# Designing a minibinder against a response regulatory domain

An exposed protein surface that mixes nonpolar and charged side chains poses a problem of fit: a partner must cover the nonpolar groups without leaving the charges stranded away from water. Here the target was a response regulatory domain-containing protein, and the partner an 81-residue minibinder.

Target sequence: MSVSKVLVVDDSPAHLENLKNIVSQAGCRVIQASSGTEAVALTKKEKPDLVLMDIVMDDLDGYGACREIMNDETTKDTPVVFVSTKNNRADKLWAEKQGARGLICKPYKDSEIIDVIKKY

Starting binder: QNYDEEELLNPEDRETLLEFTKIRLEDKGISVPLSEEEIRKYAIEKAIEFLREKGIKSFGDLSYDNREELMSKVLEFLKNQ

Predicted starting complex, target first:
Amino acid sequence: MSVSKVLVVDDSPAHLENLKNIVSQAGCRVIQASSGTEAVALTKKEKPDLVLMDIVMDDLDGYGACREIMNDETTKDTPVVFVSTKNNRADKLWAEKQGARGLICKPYKDSEIIDVIKKY
Amino acid sequence: QNYDEEELLNPEDRETLLEFTKIRLEDKGISVPLSEEEIRKYAIEKAIEFLREKGIKSFGDLSYDNREELMSKVLEFLKNQ
């Protein structure tokens, strides 16, 4: 099944808007969250086909949000892909251990986001 | 918080901690005169101590910042063994 509803998560309004625009241009409905806590709640409520999420956020960070999504039977199958400046080997290992399906490094090309949408 | 050691750092978390520690030693170019099993033992001991001191109930709940602080403490501890 192709991706049609995408949750985008970033506590930076500029980064959130950029990601929203790319996802909308790809023909997907966009749900927005500005925190990890909101991301978990909206994943449960909206059941998006894909979550694109920043790592560093003040409240519950992306790692914590991803872990909560993966620990809930109703949301654990939701693909989560991080979009973050944190992309060293250790960050990639940690993302995998939290259950994320991938990590896109900021700054990114629009095509990297579009390719992830097509993959899921 | 007085969480059980298995809840703080389950067997899978212990493997992740070891791999993370090895990556950080490699990335920083640090050589320690310790076996892999000694590194595992010391990293686990320091991680449990850290989680208890911070009141964090499990390794998986580490924030980015706390993870970075833990790894700094682990590496320093290993260098002094």

The site centred on a target helix bearing nonpolar A90, L93 and W94 among charged R89, D91 and K97. All structures and changes in binding described here were predicted, not measured. Each trial compared one binder mutation with the baseline, the best design so far, and only improvements were carried forward.

## Trial 1: Y64L

Y64L, in binder helix 3, ranked about level with the baseline. Tyrosine had packed against target V56, Y63 and K86. Leucine traded V56 for packing on target D61 and kept the backbone hydrogen bond to that residue, although binder R67 lost its hydrogen bond to Y63. The aromatic ring appeared dispensable.

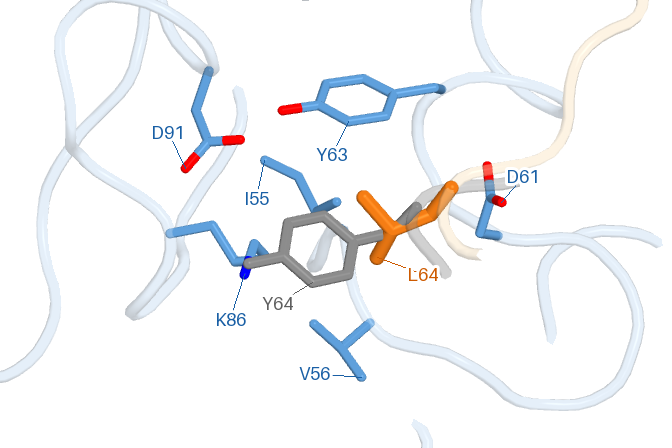
Y64L near target V56, D61, Y63 and K86, with the old side chain gray, the new one orange and target residues blue. Dashes in these pictures mark polar contacts in a single prediction; some don't hold up in repeat predictions, and the text doesn't count them.

## Trial 2: R40K

R40K, in helix 2, left the ranking essentially unchanged. It preserved the positive charge, and neither side chain made steady contact with the target.

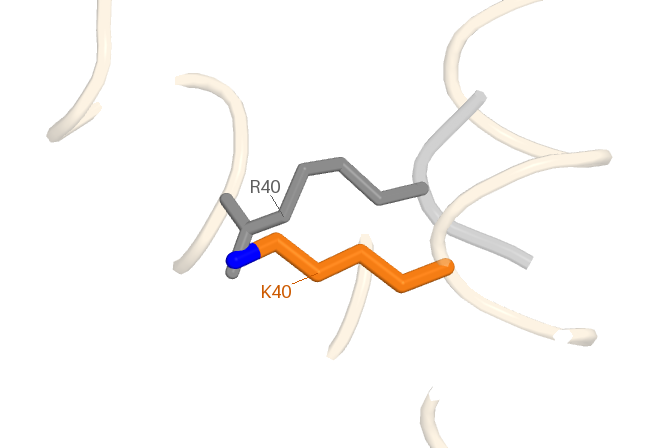
R40K, with no target residue close enough to draw.

## Trial 3: E12K

Reversing a helix 1 charge with E12K made little difference. Glutamate had only grazed target K97, and lysine had no steady partner, so little contact was lost.

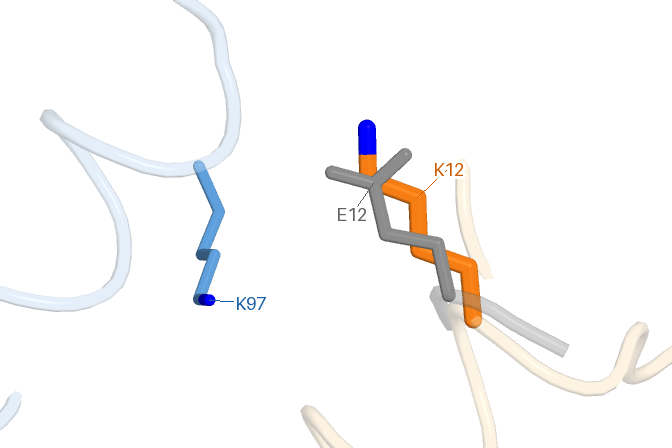
E12K beside target K97.

## Trial 4: L62I

The loop mutation L62I ranked much like the baseline. Both isomers rested against target W94, suggesting that this contact tolerated either branching pattern.

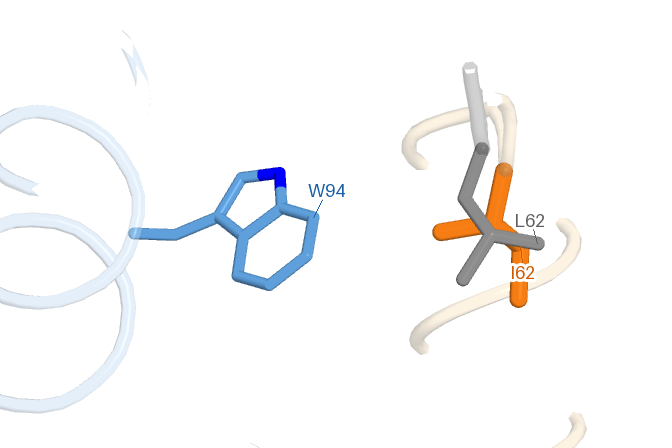
L62I beside target W94.

## Trial 5: D4S

D4S had no appreciable effect. It removed a charge from a loop near the binder's N terminus, where neither residue engaged the target.

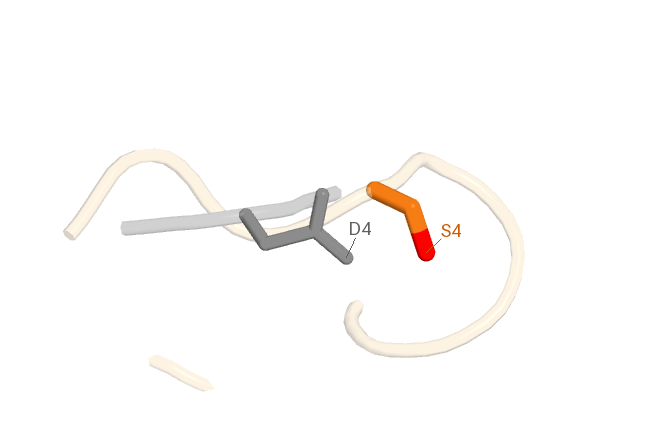
D4S, with no target residue within drawing range.

## Trial 6: F20L

F20L, in helix 1, ranked far better and became the baseline. Leucine covered the same target residues as phenylalanine: A90, L93 and W94. Meanwhile target K97 gained a salt bridge from binder D13 and packing from binder F59. The smaller side chain may have let the surfaces settle together more closely.

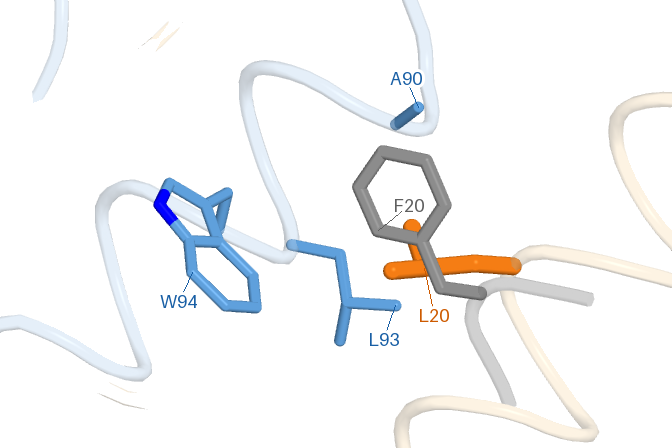
F20L against target A90, L93 and W94.

## Trial 7: I23G

With I23G, also in helix 1, the design ranked far worse. Isoleucine had lain against target R89, which glycine scarcely reached, and binder T16 exchanged its contact with K97 for one with L93. Lost packing and glycine's poor helix propensity probably both contributed.

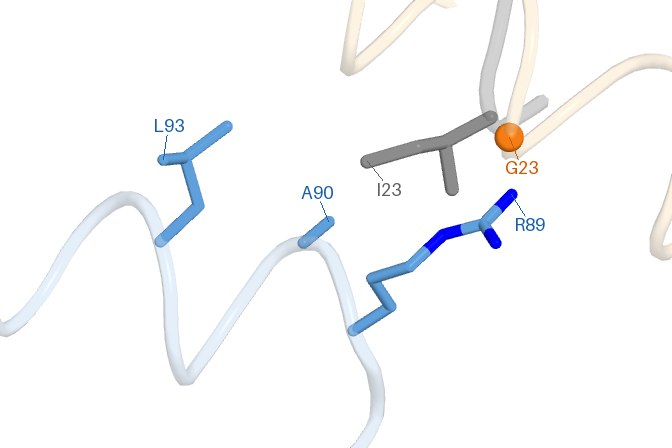
I23G near target R89, A90 and L93.

## Trial 8: E12H

E12H ranked worse. Histidine gave up glutamate's glancing contact with target K97, but so had lysine, without penalty. The contacts did not explain the difference.

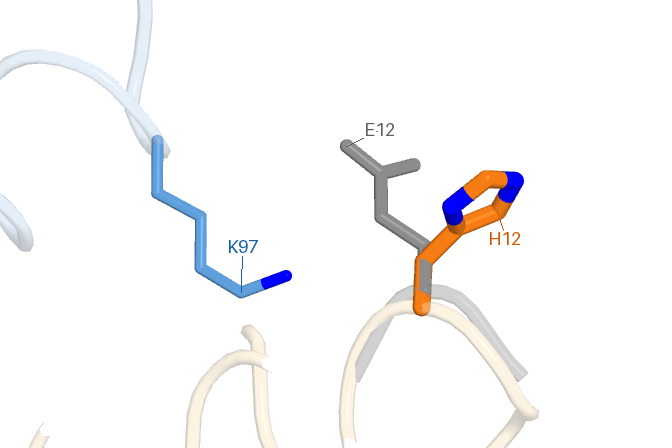
E12H beside target K97.

## Trial 9: R67A

Truncating a helix 3 side chain with R67A gave a far worse ranking. The arginine had formed a salt bridge with target D91, hydrogen-bonded to Y63 and packed on W94; alanine kept only the packing. A separate salt bridge, from binder D61 to the target's own R67, also disappeared. A new contact between binder R24 and target A90 evidently could not offset these polar losses.

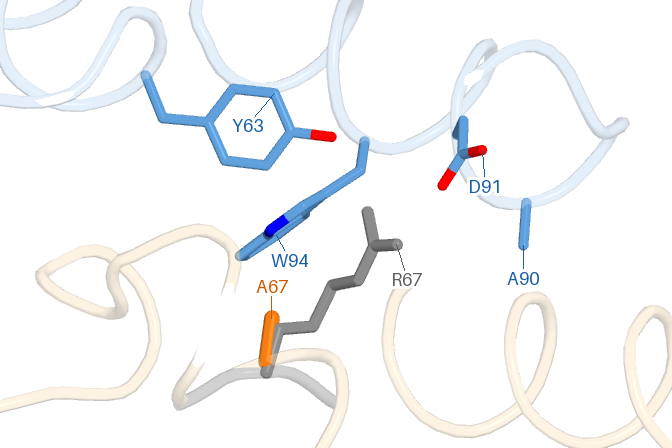
R67A among target Y63, A90, D91 and W94.

## Trial 10: E26W

E26W, in helix 1, ranked far below the baseline. Glutamate had paired with target R89, whereas tryptophan only brushed it, and neighbouring binder D27 lost its salt bridge to R89 too. Despite some new contacts elsewhere, leaving that arginine without acidic partners was probably costly.

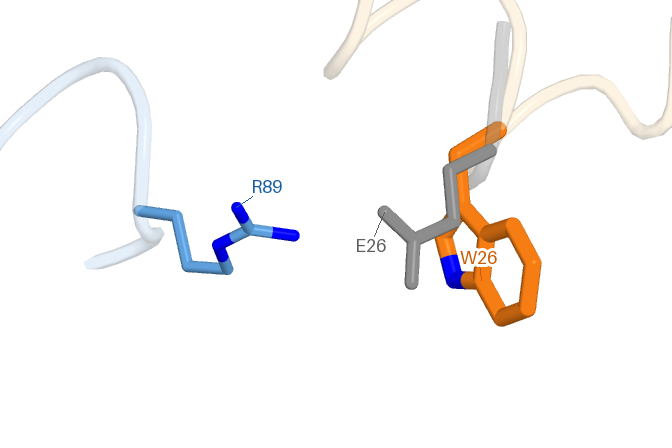
E26W beside target R89.

## Trial 11: F59Y

The loop mutation F59Y ranked far worse. Tyrosine still touched target W94 but no longer K97. The binder also lost the D13 salt bridge to K97, L62 packing on W94 and the R67 hydrogen bond to Y63. The added hydroxyl may have been hard to accommodate, unsettling the surrounding interface.

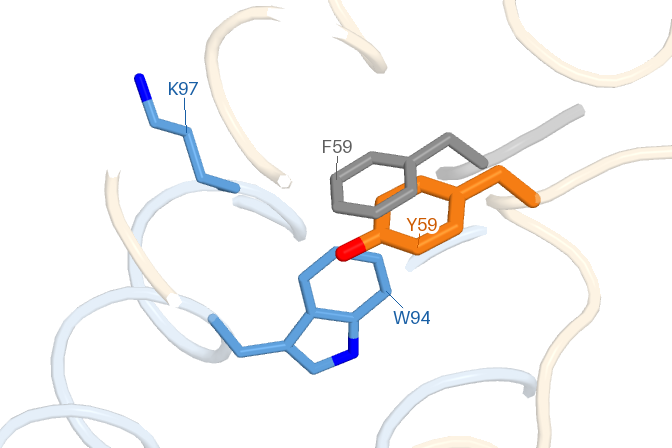
F59Y near target W94 and K97.

## Trial 12: R67N

R67N ranked worse. Short, neutral asparagine lost arginine's bonds to target D91 and Y63 and hardly reached W94. Binder F59 and L62 lost packing, while I23 and R24 gained contact with target A90. Together with alanine, this suggested a need for arginine's reach and charge, though the contacts left asparagine's smaller penalty unexplained.

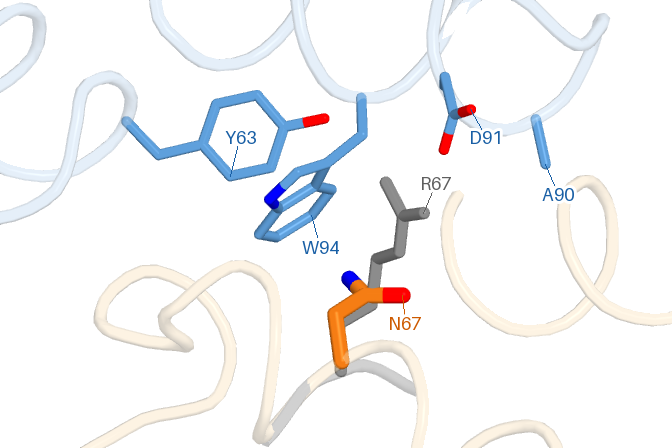
R67N among target Y63, A90, D91 and W94.

## Trial 13: L20I

Swapping isomers with L20I made the ranking far worse. Isoleucine retained target L93 and W94 but lost A90, and the K97 contacts from binder D13 and F59 vanished. Since both phenylalanine and isoleucine trailed leucine, shape appeared to matter here beyond hydrophobicity. Isoleucine branches nearer the backbone, which may have spoiled the fit.

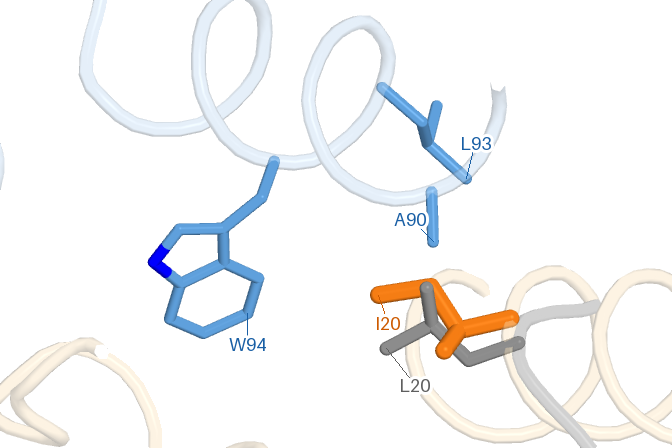
L20I near target A90, L93 and W94.

## Trial 14: G60M

G60M, in a binder loop, ranked better and was carried forward alongside F20L. Glycine had offered only a backbone hydrogen bond to target R67. Methionine kept it, added another to Q98 and packed against target R67, W94 and K97. Binder E12 replaced D13 as the salt-bridge partner of K97, and F59 lost contact with that lysine. The flexible, nonpolar side chain plausibly filled space that glycine had left empty.

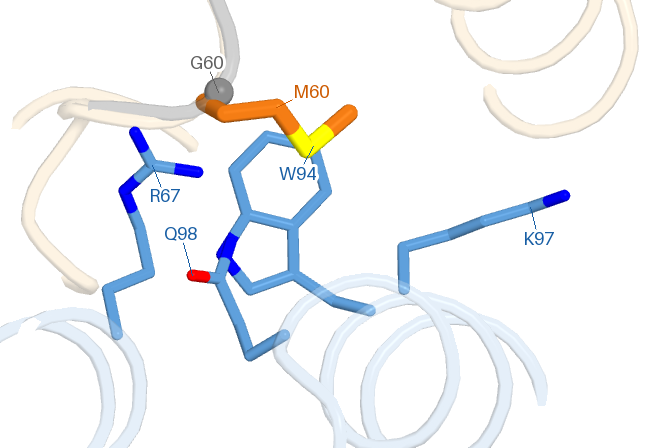
G60M among target R67, W94, K97 and Q98.

## Trial 15: E19K

E19K, in helix 1, ranked on a par with the new baseline. Both residues packed on target L93, presumably through their methylene groups, which would explain the indifference to charge. Binder Y64 picked up a contact with target I55 without evident benefit.

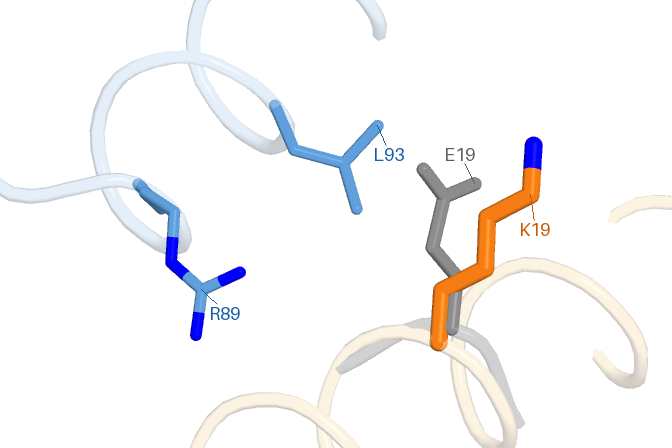
E19K near target R89 and L93.

## Trial 16: D61F

The design ranked worse with D61F. This loop aspartate had formed a salt bridge with target R67, while phenylalanine found no steady contact. Binder M60 also lost its backbone hydrogen bond to Q98. The charge pair seemed to help position the loop.

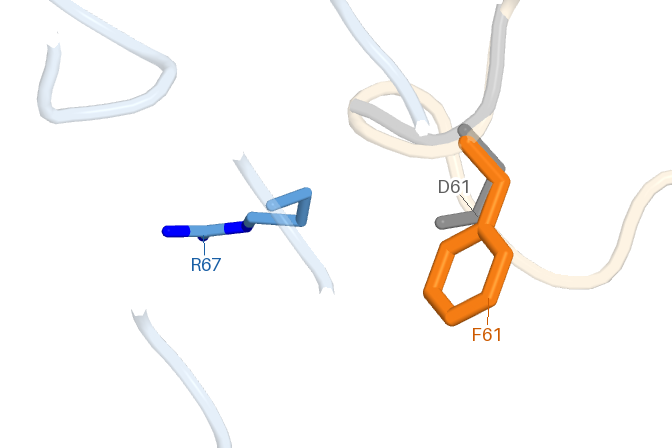
D61F beside target R67.

## Trial 17: Y64H

Y64H ranked worse. Histidine kept the backbone hydrogen bond to target D61 and the packing on Y63 and K86, but lost V56, and binder R67 no longer hydrogen-bonded to Y63. Leucine had survived the same losses, so histidine's greater polarity, or its lack of leucine's packing on D61, was a likelier cause.

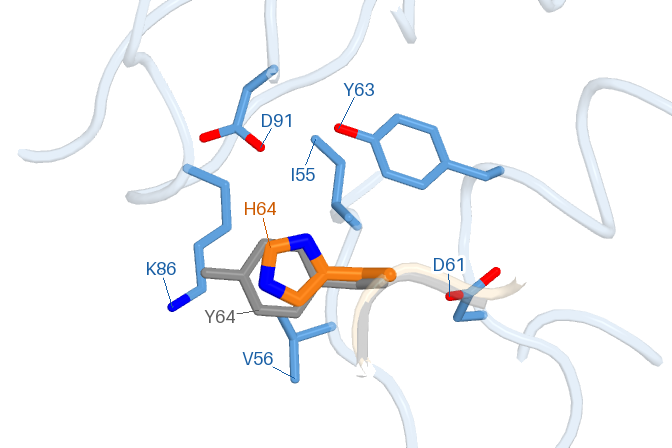
Y64H near target V56, D61, Y63 and K86.

## Trial 18: F59Y

F59Y, now with M60 beside it, ranked worse. Both rings packed on target W94, so the contacts offered no explanation. Losses in both backgrounds nevertheless suggested that a hydroxyl was unwelcome here.

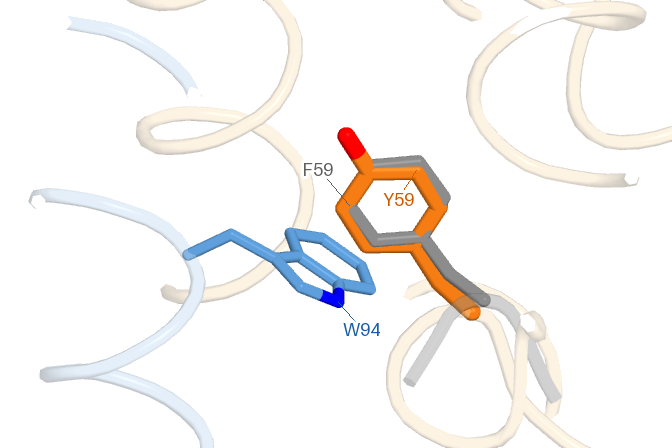
F59Y beside target W94.

## The final design

The best design carried F20L and G60M. It ranked far better than the start, and its interface was predicted with confidence.

Final binder: QNYDEEELLNPEDRETLLELTKIRLEDKGISVPLSEEEIRKYAIEKAIEFLREKGIKSFMDLSYDNREELMSKVLEFLKNQ

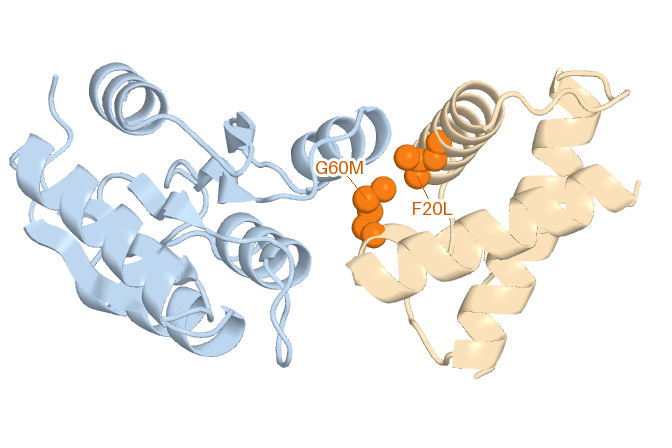
The final complex, with the target pale blue, the binder pale orange and the mutated side chains as orange spheres.

## What this target wants from a binder

The predictions favored well-shaped nonpolar side chains around target W94: leucine at binder position 20, phenylalanine at 59, methionine at 60, and leucine or isoleucine at 62. Binder I23 extended this packing to target R89 and A90, and position 64 accepted tyrosine or leucine against target Y63 and K86.

Around that core, they favored complementary charges: binder R67 opposite target D91, binder E26 opposite target R89, and binder D61 opposite target R67. Binder E12 ended up paired with target K97, although its substitutions were tested only before that bridge formed. Positions 4, 19 and 40 tolerated the mutations tried.

The predictions argued against phenylalanine or isoleucine at 20, glycine at 23, tyrosine at 59, and histidine at 12 or 64. They also disfavored replacing the charged residues at 26, 61 and 67 with neutral ones.